# Shaping a small helical binder against a CXXC-rich protein

The target is a CXXC-rich protein from Entamoeba; the sequence shown may be one domain of it.

Target sequence: MVLVLFFIVTCFGIECPNNTFFDNGNCVVCSPYCVEGKCDIEKGCVECINHFQESNKLCESSCEENKYYDGDNCVDCSQHCINGYCDKLDGCTLCQRGYLAFNKVVVI

Starting binder, 91 residues: SKELEKLIEEVLKEAEKYIPPEKLEEIRELFKTDKEKASLKVLWGLGQFVIEADEKPDIEEIKKIAEKTRKIHNSYRVRLNFNKLFKLLNQ

Modelled complex:
């Protein structure tokens, strides 16, 4: 009985460097927009800065669906963008059927 | 690396059904200089196909292409757009 209990002892732990967390077998850098010191090794970012919220282990924009975060405020996407598919860098990234998007800012 | 180049070629080949040839060649060239942007354009191209499709596309094949694309370059923007694509596919 006693010998059986002793053979079960194992050293086990998840180890990732600061500002990283364990994700699918690897240490991954915590999401941008995470509050400093709020990167949990198992959960990833547990507190995002203003205008962001935790979703799927990332800090995602909390702007309304028809807006994107421009660095200061939530601003409107181009008309005819699919909700949630615009950003500061590339503008409209998905368009409603029948409209064209370029990888730049302009959508017709 | 040779493994990464093979993965890129797999993604480009499999995406031929979903992304127009001219865009796909642009993406191929972009993989040589900006893997993040090229990966984003694959994900956006797949999403655009789904939006424009008249009939339900092969959701599982599209998911597999997206998963390979995330492995090419797993940055914040790529992960964010991967998640957006999967939300679209699961509607």
């Amino acid at each position: 009985m006693v010998l059986v209990l002793f053979f079960i002892v194992t050293c086990f732990g998840i180890e990732c460097p600061n500002n990283t967390f364990f994700d699918n077998g690897n240490c991954v850098v915590c999401s941008p927009y995470c509050v400093e010191g709020k990167c949990d090794i198992e959960k990833g970012c547990v507190e995002c800065i203003n205008h962001f919220q935790e979703s799927n282990k990332l800090c995602e924009s909390s702007c309304e669906e028809n807006k994107y975060y421009d660095g200061d405020n939530c601003v409107d996407c181009s008309q005819h963008c699919i909700n949630g598919y615009c950003d500061k860098l590339d503008g409209c990234t998905l368009c409603q059927r029948g409209y064209l998007a370029f990888n730049k800012v302009v959508v017709i | 690396s040779k493994e990464l180049e093979k993965l890129i070629e797999e993604v480009l080949k499999e995406a031929e059904k979903y992304i127009p040839p001219e865009k796909l060649e642009e993406i191929r060239e972009l993989f040589k200089t900006d893997k993040e942007k090229a990966s984003l354009k694959v994900l956006w191209g797949l999403g655009q196909f789904v939006i424009e499709a008249d009939e339900k596309p092969d959701i599982e094949e599209i998911k597999k292409i997206a998963e390979k694309t995330r492995k090419i370059h797993n940055s914040y923007r790529v992960r964010l757009n991967f998640n957006k694509l999967f939300k679209l596919l699961n509607q």

Every structure and every binding outcome below is the output of a prediction model, not a laboratory measurement.

## Helix 3 and Tyr76

The first variant carries two swaps in helix 3: methionine in place of Lys41, and arginine in place of Gln48. Lys41 makes no lasting contact with the target, while the side chain of Gln48 hydrogen-bonds to the backbone of the target's Cys95. The variant is predicted to bind about as well as the template, which stays unchanged. Arg48 keeps the bond to Cys95 and adds contact with the target's Leu94, but the binder's Asp54 loses its salt bridge to the target's Arg97. Gains and losses probably offset each other.

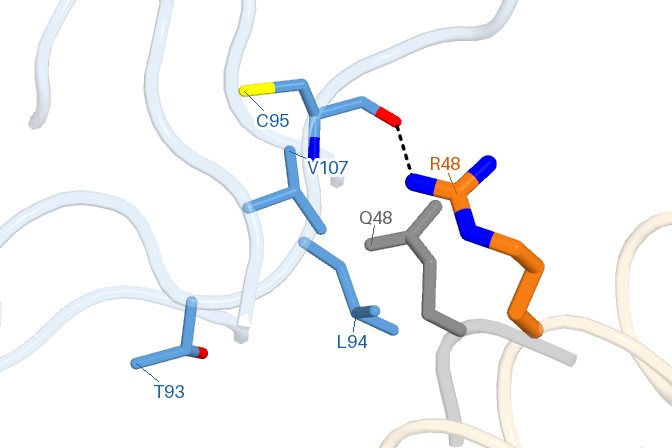
Arginine in place of Gln48 (orange, old side chain gray), with the target's Thr93, Leu94, Cys95 and Val107 in blue. The close-ups each come from a single predicted structure, whose polar contacts are dashed; some don't hold up in repeat predictions, and the text doesn't count them.

Next comes aspartate in place of Tyr76, in helix 5. The tyrosine lies against the target's Pro32, Tyr33 and Leu58, and its side chain hydrogen-bonds to the backbone of Cys59. The swap is disfavored by the calculation, and the template keeps Tyr76. Asp76 reaches only the target's Ser31 and Pro32. A small, charged side chain is likely a poor substitute for an aromatic ring on this largely greasy patch.

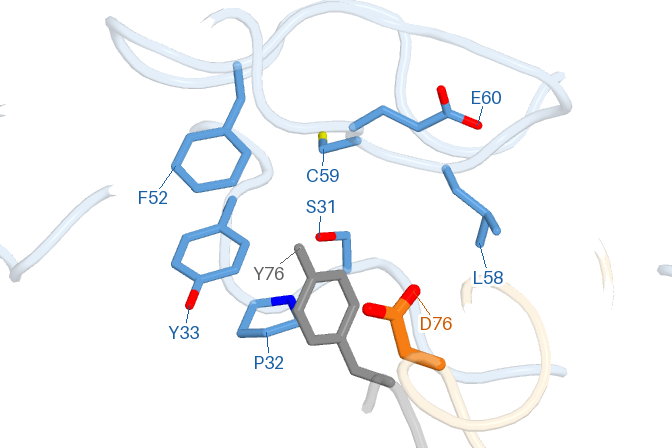
Aspartate in place of Tyr76, near the target's Pro32, Tyr33, Leu58 and Cys59.

The following variant puts tyrosine in place of Trp44, in helix 3, where the tryptophan covers the target's Asp90, Thr93 and Leu94. This single swap is computed to be favorable, and Tyr44 enters the template. The new ring still lies against Asp90 and Thr93 and now hydrogen-bonds to Asp90. The binder's Gln48 and Ile51 take up contact with Leu94, although Lys37 loses its salt bridge to Asp90. Tyrosine's polar hydroxyl probably suits the acidic neighbor better than tryptophan's bulk.

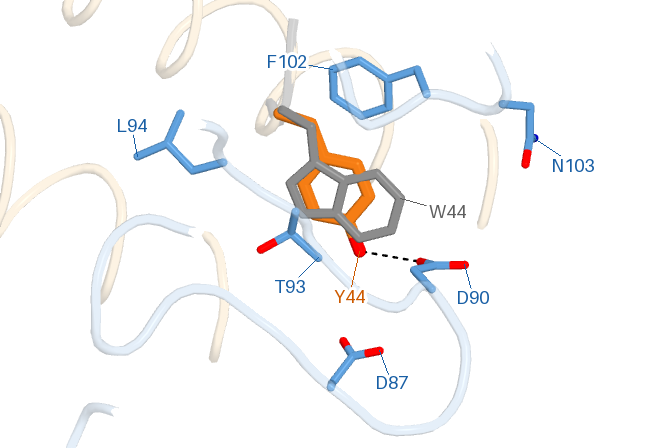
Tyrosine in place of Trp44, with the target's Asp90, Thr93 and Leu94 among the residues drawn.

## Along helix 5

Leucine in place of Arg79 is tried alone. In the template, Arg79 rests against the target's Phe21 and Leu58. The variant is predicted to bind far worse, so Arg79 stays. The model finds no dependable arrangement for the new complex, which leaves no contacts from which to read a cause.

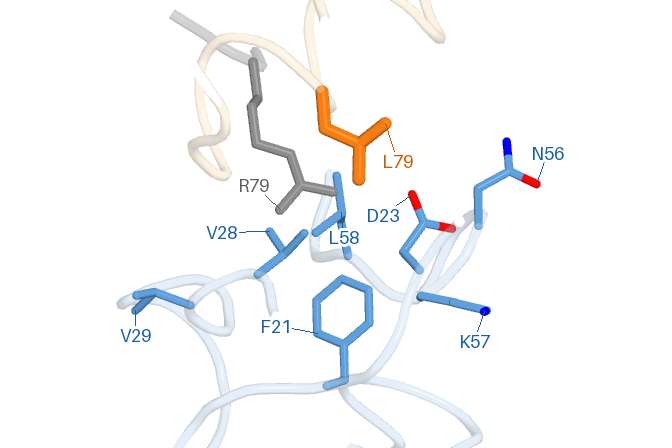
Leucine in place of Arg79, near the target's Phe21, Val28 and Leu58.

Further along the helix, phenylalanine takes the place of Leu88, which only grazes the target's Tyr85 and Leu94. On its own, this swap is computed to be strongly unfavorable, and the template is kept. Again the predicted complex is too uncertain to interpret, and the old residue's faint contacts do not explain so large a drop.

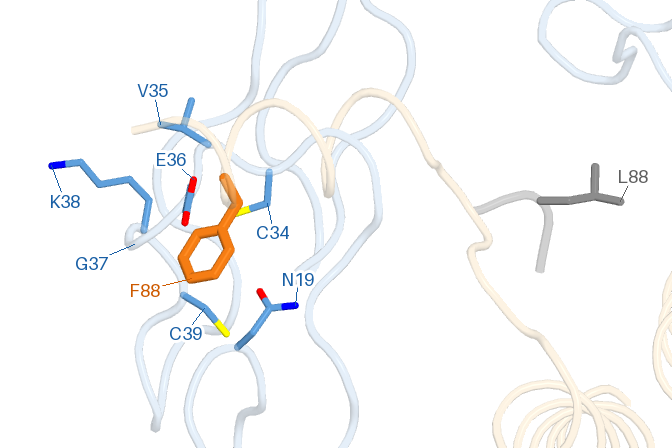
Phenylalanine in place of Leu88, laid onto the earlier design's pose, with the target's Cys34, Val35, Glu36 and Lys38 among the residues drawn.

Serine in place of Leu85 changes a residue that has no lasting contact with the target. Even so, the variant is predicted to bind far worse, and Leu85 remains. No reliable pose emerges. Leu85 may matter to the binder's own packing, which a small polar serine would weaken.

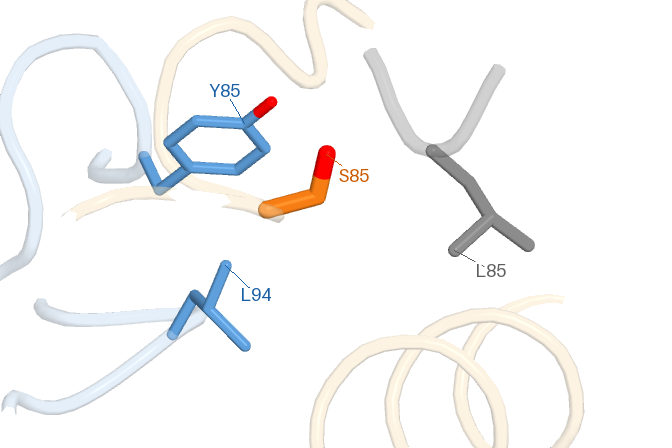
Serine in place of Leu85, laid onto the earlier design's pose, with the target's Tyr85 and Leu94.

The next variant pairs leucine in place of Glu22, in helix 2, with threonine in place of Arg77, in helix 5. Glu22 has no steady partner on the target; Arg77 forms salt bridges with the target's Asp87 and Asp90 and lies along Leu89. The pair is heavily disfavored by the calculation, and neither swap is kept. Leu22 and Thr77 both lack lasting target contacts. Threonine has no positive charge to offer the two aspartates, a likely part of the loss, though the pair was not separated.

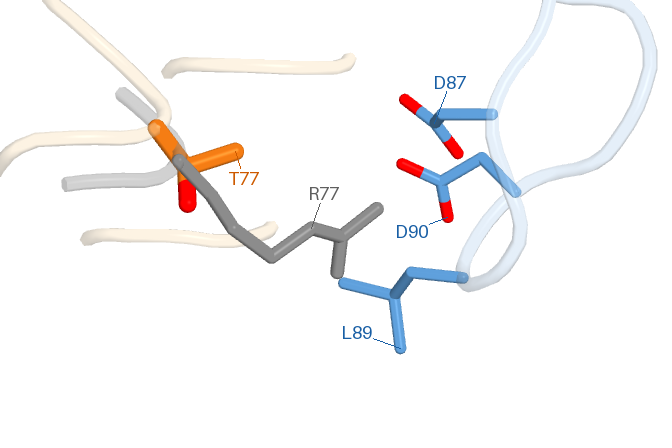
Threonine in place of Arg77, with the target's Asp87, Leu89 and Asp90.

Leucine in place of Arg79 and phenylalanine in place of Leu88 are now combined. The template still has Arg79 against the target's Phe21 and Leu58, and Leu88 just brushing Tyr85 and Leu94. Together the swaps are predicted to bind far worse, and the template stands. As with each swap alone, the model offers no trustworthy pose, so the contacts cannot say why.

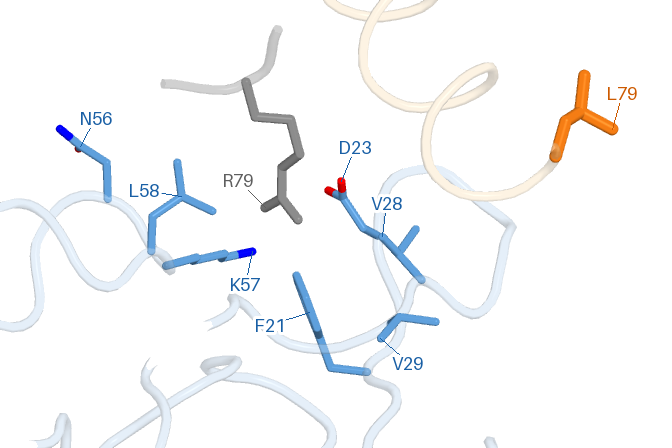
Leucine in place of Arg79, laid onto the earlier design's pose, near the target's Phe21, Val28 and Leu58.

## The loop after helix 3 and its neighbors

Here aspartate replaces Ala53, in the loop, and asparagine replaces Lys84, in helix 5. Ala53 just grazes the target's Arg97. Lys84 lies against the target's Tyr85, bonds to it through its own backbone, and reaches the backbone of Gly84 with its side chain. The variant is computed to be unfavorable, and both old residues stay. Asp53 gains no steady contact with Arg97; Asn84 keeps its contacts with Tyr85 but loses the bond to Gly84. Asparagine's shorter side chain may account for that lost bond, though the overall result belongs to the pair.

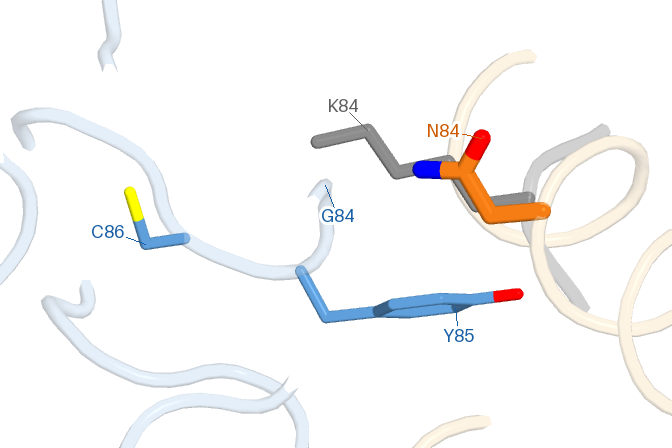
Asparagine in place of Lys84, with the target's Gly84, Tyr85 and Cys86.

Another pair puts leucine in place of Asp54, in the same loop, and tyrosine in place of Asn83, in helix 5. Asp54 forms a salt bridge with the target's Arg97, while Asn83 only skims Asn56, Leu58 and Glu60. This variant is predicted to bind far worse and is not carried forward. Its pose is too uncertain to yield contacts. Leucine cannot replace the salt bridge to Arg97, which may contribute, but nothing here separates the two swaps.

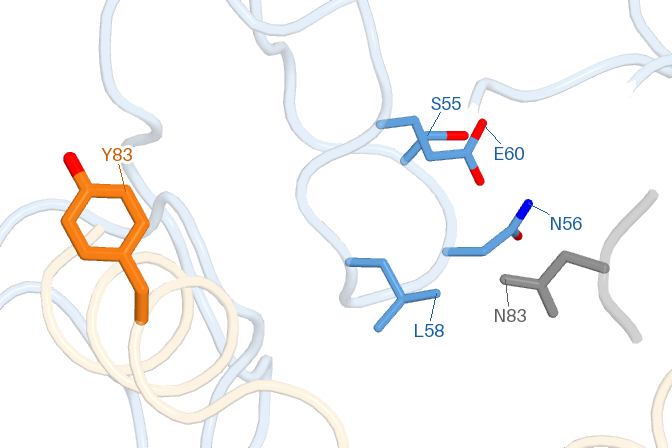
Tyrosine in place of Asn83, laid onto the earlier design's pose, near the target's Asn56, Leu58 and Glu60.

Back in helix 3, leucine replaces Gly47 and glutamate replaces Gln48. Gly47 lightly touches the target's Leu94; Gln48 lies against Leu94 and Cys95, with its side chain bonded to the backbone of Cys95. The calculation disfavors the change, and the template is retained. The whole binder settles differently: Leu47 meets the target's Tyr85, Glu48 keeps only Leu94, and Ile51 leaves Leu94 and Arg97 for Tyr85. Leucine's added bulk may force the shift, but the pair hides each swap's share.

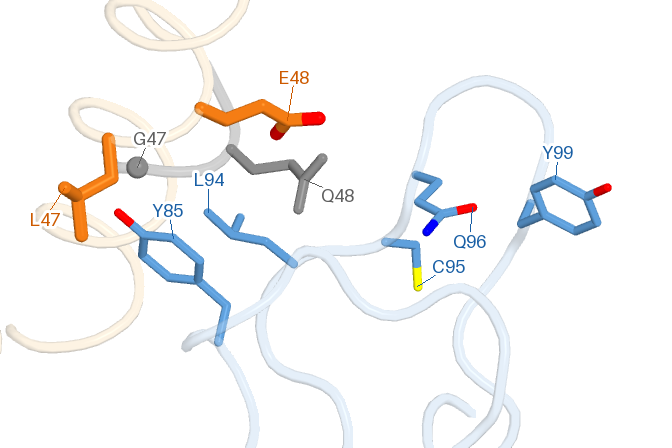
Leucine in place of Gly47 and glutamate in place of Gln48, near the target's Tyr85, Leu94 and Cys95.

## Helix 5 near Leu58 and Tyr85, and Glu52

Tyrosine in place of Asn83 now appears with phenylalanine in place of Leu88. Both old residues make only slight contact, Asn83 with the target's Asn56, Leu58 and Glu60, and Leu88 with Tyr85 and Leu94. The variant is predicted to bind better, and both swaps join the template. Tyr83 lies against Asn56 and Leu58; Phe88 covers Tyr85 and Leu94, and its backbone bonds to Tyr85. Larger aromatic surfaces probably help here. Yet Phe88 alone fared badly, and the contacts do not show why this combination escapes that fate.

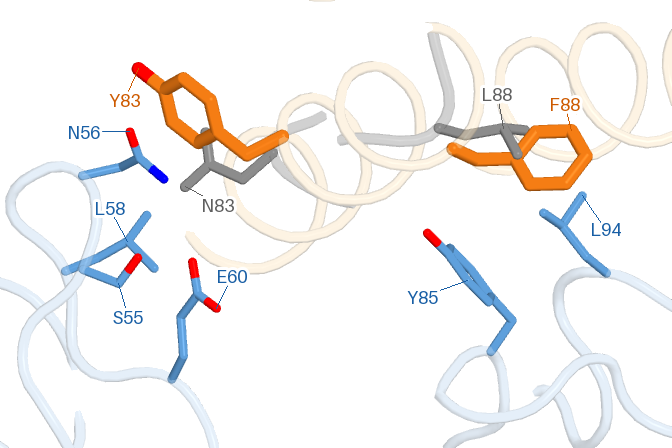
Tyrosine in place of Asn83 and phenylalanine in place of Leu88, with the target's Asn56, Leu58, Tyr85 and Leu94.

The next variant has valine in place of Arg79 and tryptophan in place of Phe88. Arg79 rests on the target's Leu58, while Phe88 makes the contacts with Tyr85 and Leu94 just described. The pair is computed to be unfavorable, so the template is unchanged. Val79 touches nothing steadily, and Trp88 trades Tyr85 for Ile82 while holding Leu94. Tryptophan's greater size may not fit Phe88's place, though valine's share is unknown.

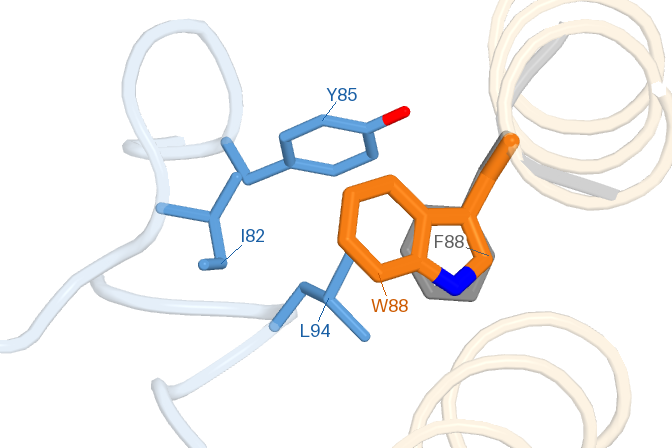
Tryptophan in place of Phe88, with the old binder laid onto the new pose and the target's Ile82, Tyr85 and Leu94 shown.

Aspartate in place of Glu52, at the end of helix 3, is joined by glycine in place of Lys84, in helix 5. Glu52 lies against the target's Arg97 and bonds to it through its backbone; Lys84 holds Gly84 and Tyr85. The variant is predicted to bind far worse, and both old residues remain. No usable pose results. Glycine has no side chain with which to reach Gly84, a plausible contributor, but the two swaps are not told apart.

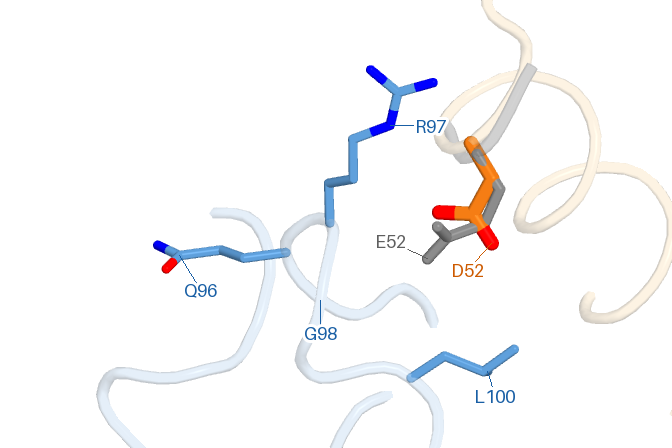
Aspartate in place of Glu52, laid onto the earlier design's pose, near the target's Arg97 and Gly98.

Alanine in place of Glu52 comes with leucine in place of Tyr83. The glutamate makes the same contacts with Arg97, and the tyrosine covers the target's Asn56 and Leu58. The calculation strongly disfavors this pair, and neither swap is kept. The binder shifts; Ala52 scarcely meets Arg97, Leu83 finds no steady contact, and the binder's Tyr76 comes away from Pro32 and Tyr33. Both new side chains are smaller, which probably costs contact at each site.

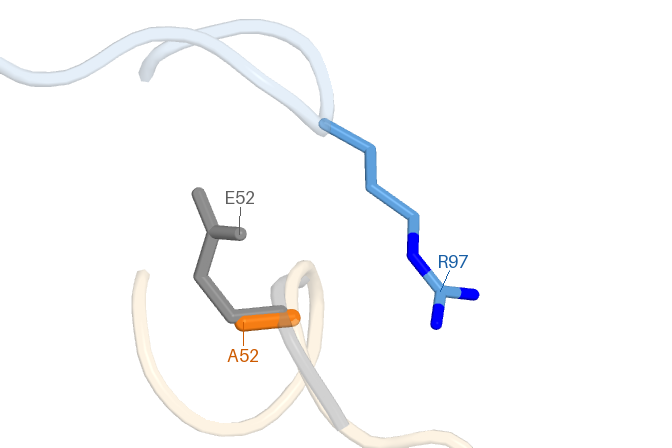
Alanine in place of Glu52, with the old binder laid onto the new pose and the target's Arg97 shown.

Two helix 3 swaps follow: lysine in place of Tyr44, and phenylalanine in place of Glu52. Tyr44 lies against the target's Asp90 and Thr93 and hydrogen-bonds to Asp90; Glu52 still sits against Arg97, with its backbone bonded there. Together they are predicted to bind worse, and the template holds. Lys44 bonds to the backbone of Cys92 and keeps Thr93 but loses Asp90. Phe52 stays against Arg97 without the backbone bond. Losing glutamate's negative charge beside Arg97 may hurt, though the pair leaves this open.

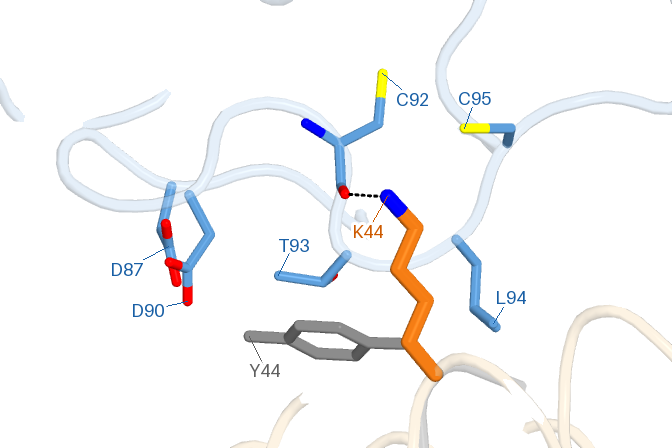
Lysine in place of Tyr44, near the target's Asp90, Cys92 and Thr93.

## Around the target's Leu58 and Arg97

Methionine in place of Ala53, in the loop, is paired with leucine in place of Arg79, in helix 5. Ala53 barely reaches the target's Arg97, and Arg79 rests on Leu58. The calculation favors this variant, and both swaps enter the template. Met53 bonds to Arg97 through its backbone, while Leu79 lies against Val28. Greasy leucine plausibly suits greasy valine, but Leu79 failed in earlier templates, and the contacts do not settle what makes it acceptable now.

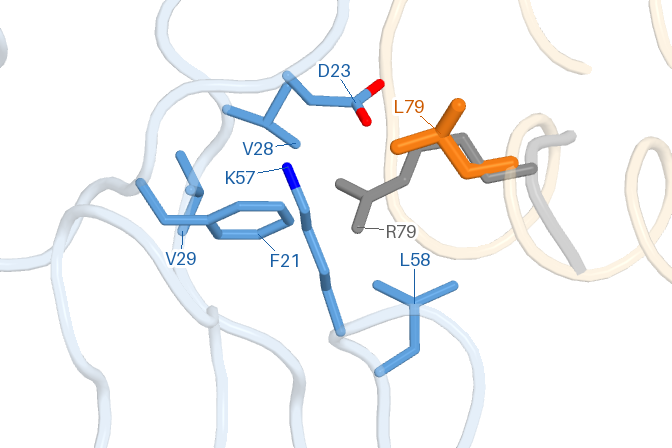
Leucine in place of Arg79, with the target's Val28 and Leu58 among the residues drawn.

Tryptophan in place of Glu52 is then combined with leucine in place of Phe88, returning position 88 to its starting residue. Glu52 now lies against the target's Arg97 and bonds through its side chain to the backbone of Gly98; Phe88 covers Tyr85 and Leu94. The pair is predicted to bind far worse, and the template is kept. The model gives no firm pose. Uncharged tryptophan cannot offer Arg97 a negative partner, a possible reason, but neither swap is isolated.

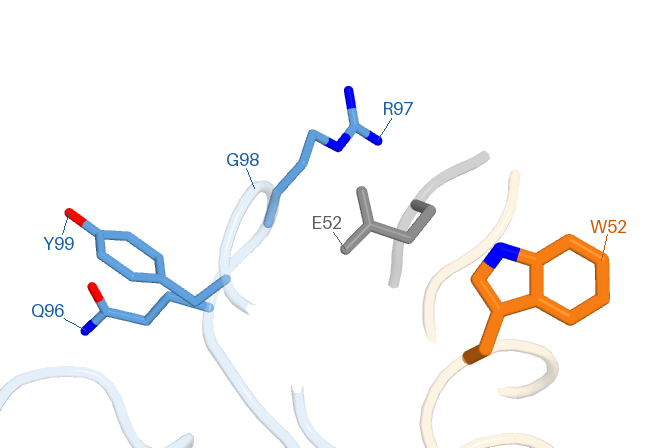
Tryptophan in place of Glu52, laid onto the earlier design's pose, near the target's Arg97, Gly98 and Tyr99.

## The best design

The best design overall is the variant with Met53 and Leu79, which also carries Tyr44, Tyr83 and Phe88 from before. It is predicted to bind far better than the starting binder, with a confidently modelled interface.

Best design: SKELEKLIEEVLKEAEKYIPPEKLEEIRELFKTDKEKASLKVLYGLGQFVIEMDEKPDIEEIKKIAEKTRKIHNSYRVLLNFYKLFKFLNQ

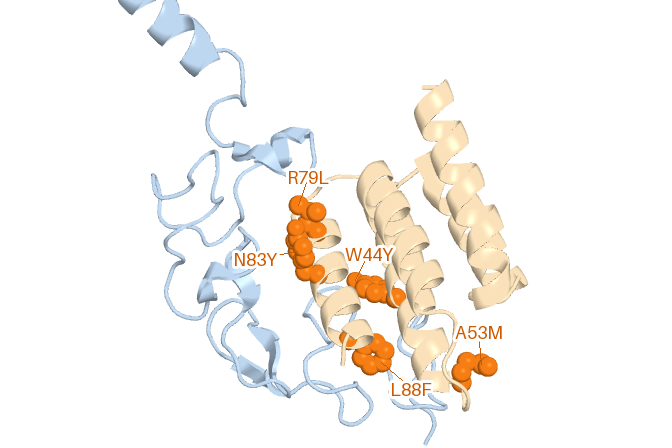
The whole final complex, target pale blue and binder pale orange, with the side chains that differ from the start as orange spheres.

## What this target wants from a binder

The predictions favor aromatic side chains at several points. Position 76 wants tyrosine over the target's Pro32 and Leu58, and aspartate there is a clear loss. Position 44 favors tyrosine, which meets Asp90 and Thr93; it improves on tryptophan by itself, while lysine did worse in a pair. Tyr83 and Phe88 are favored together, over Leu58 and Tyr85, but neither has been shown to help alone.

Charge should match the target's. Arg77 faces Asp87 and Asp90, while Asp54 and Glu52 sit by Arg97. Every swap tried at these three positions fared worse, though always in company, so the case for keeping them is strong but indirect. Gln48 and Lys84 appear to earn their places through side-chain bonds to the target's backbone. Arginine at 48 was tolerated in a pair; glutamate there, and asparagine or glycine at 84, came with losses.

Position 79 depends on context: leucine is favored only alongside Met53 in the later template. What the predictions advise against is losing charge beside Arg97 or the aspartates, putting a charge in place of Tyr76, and softening Leu85, which matters despite having no steady contact with the target.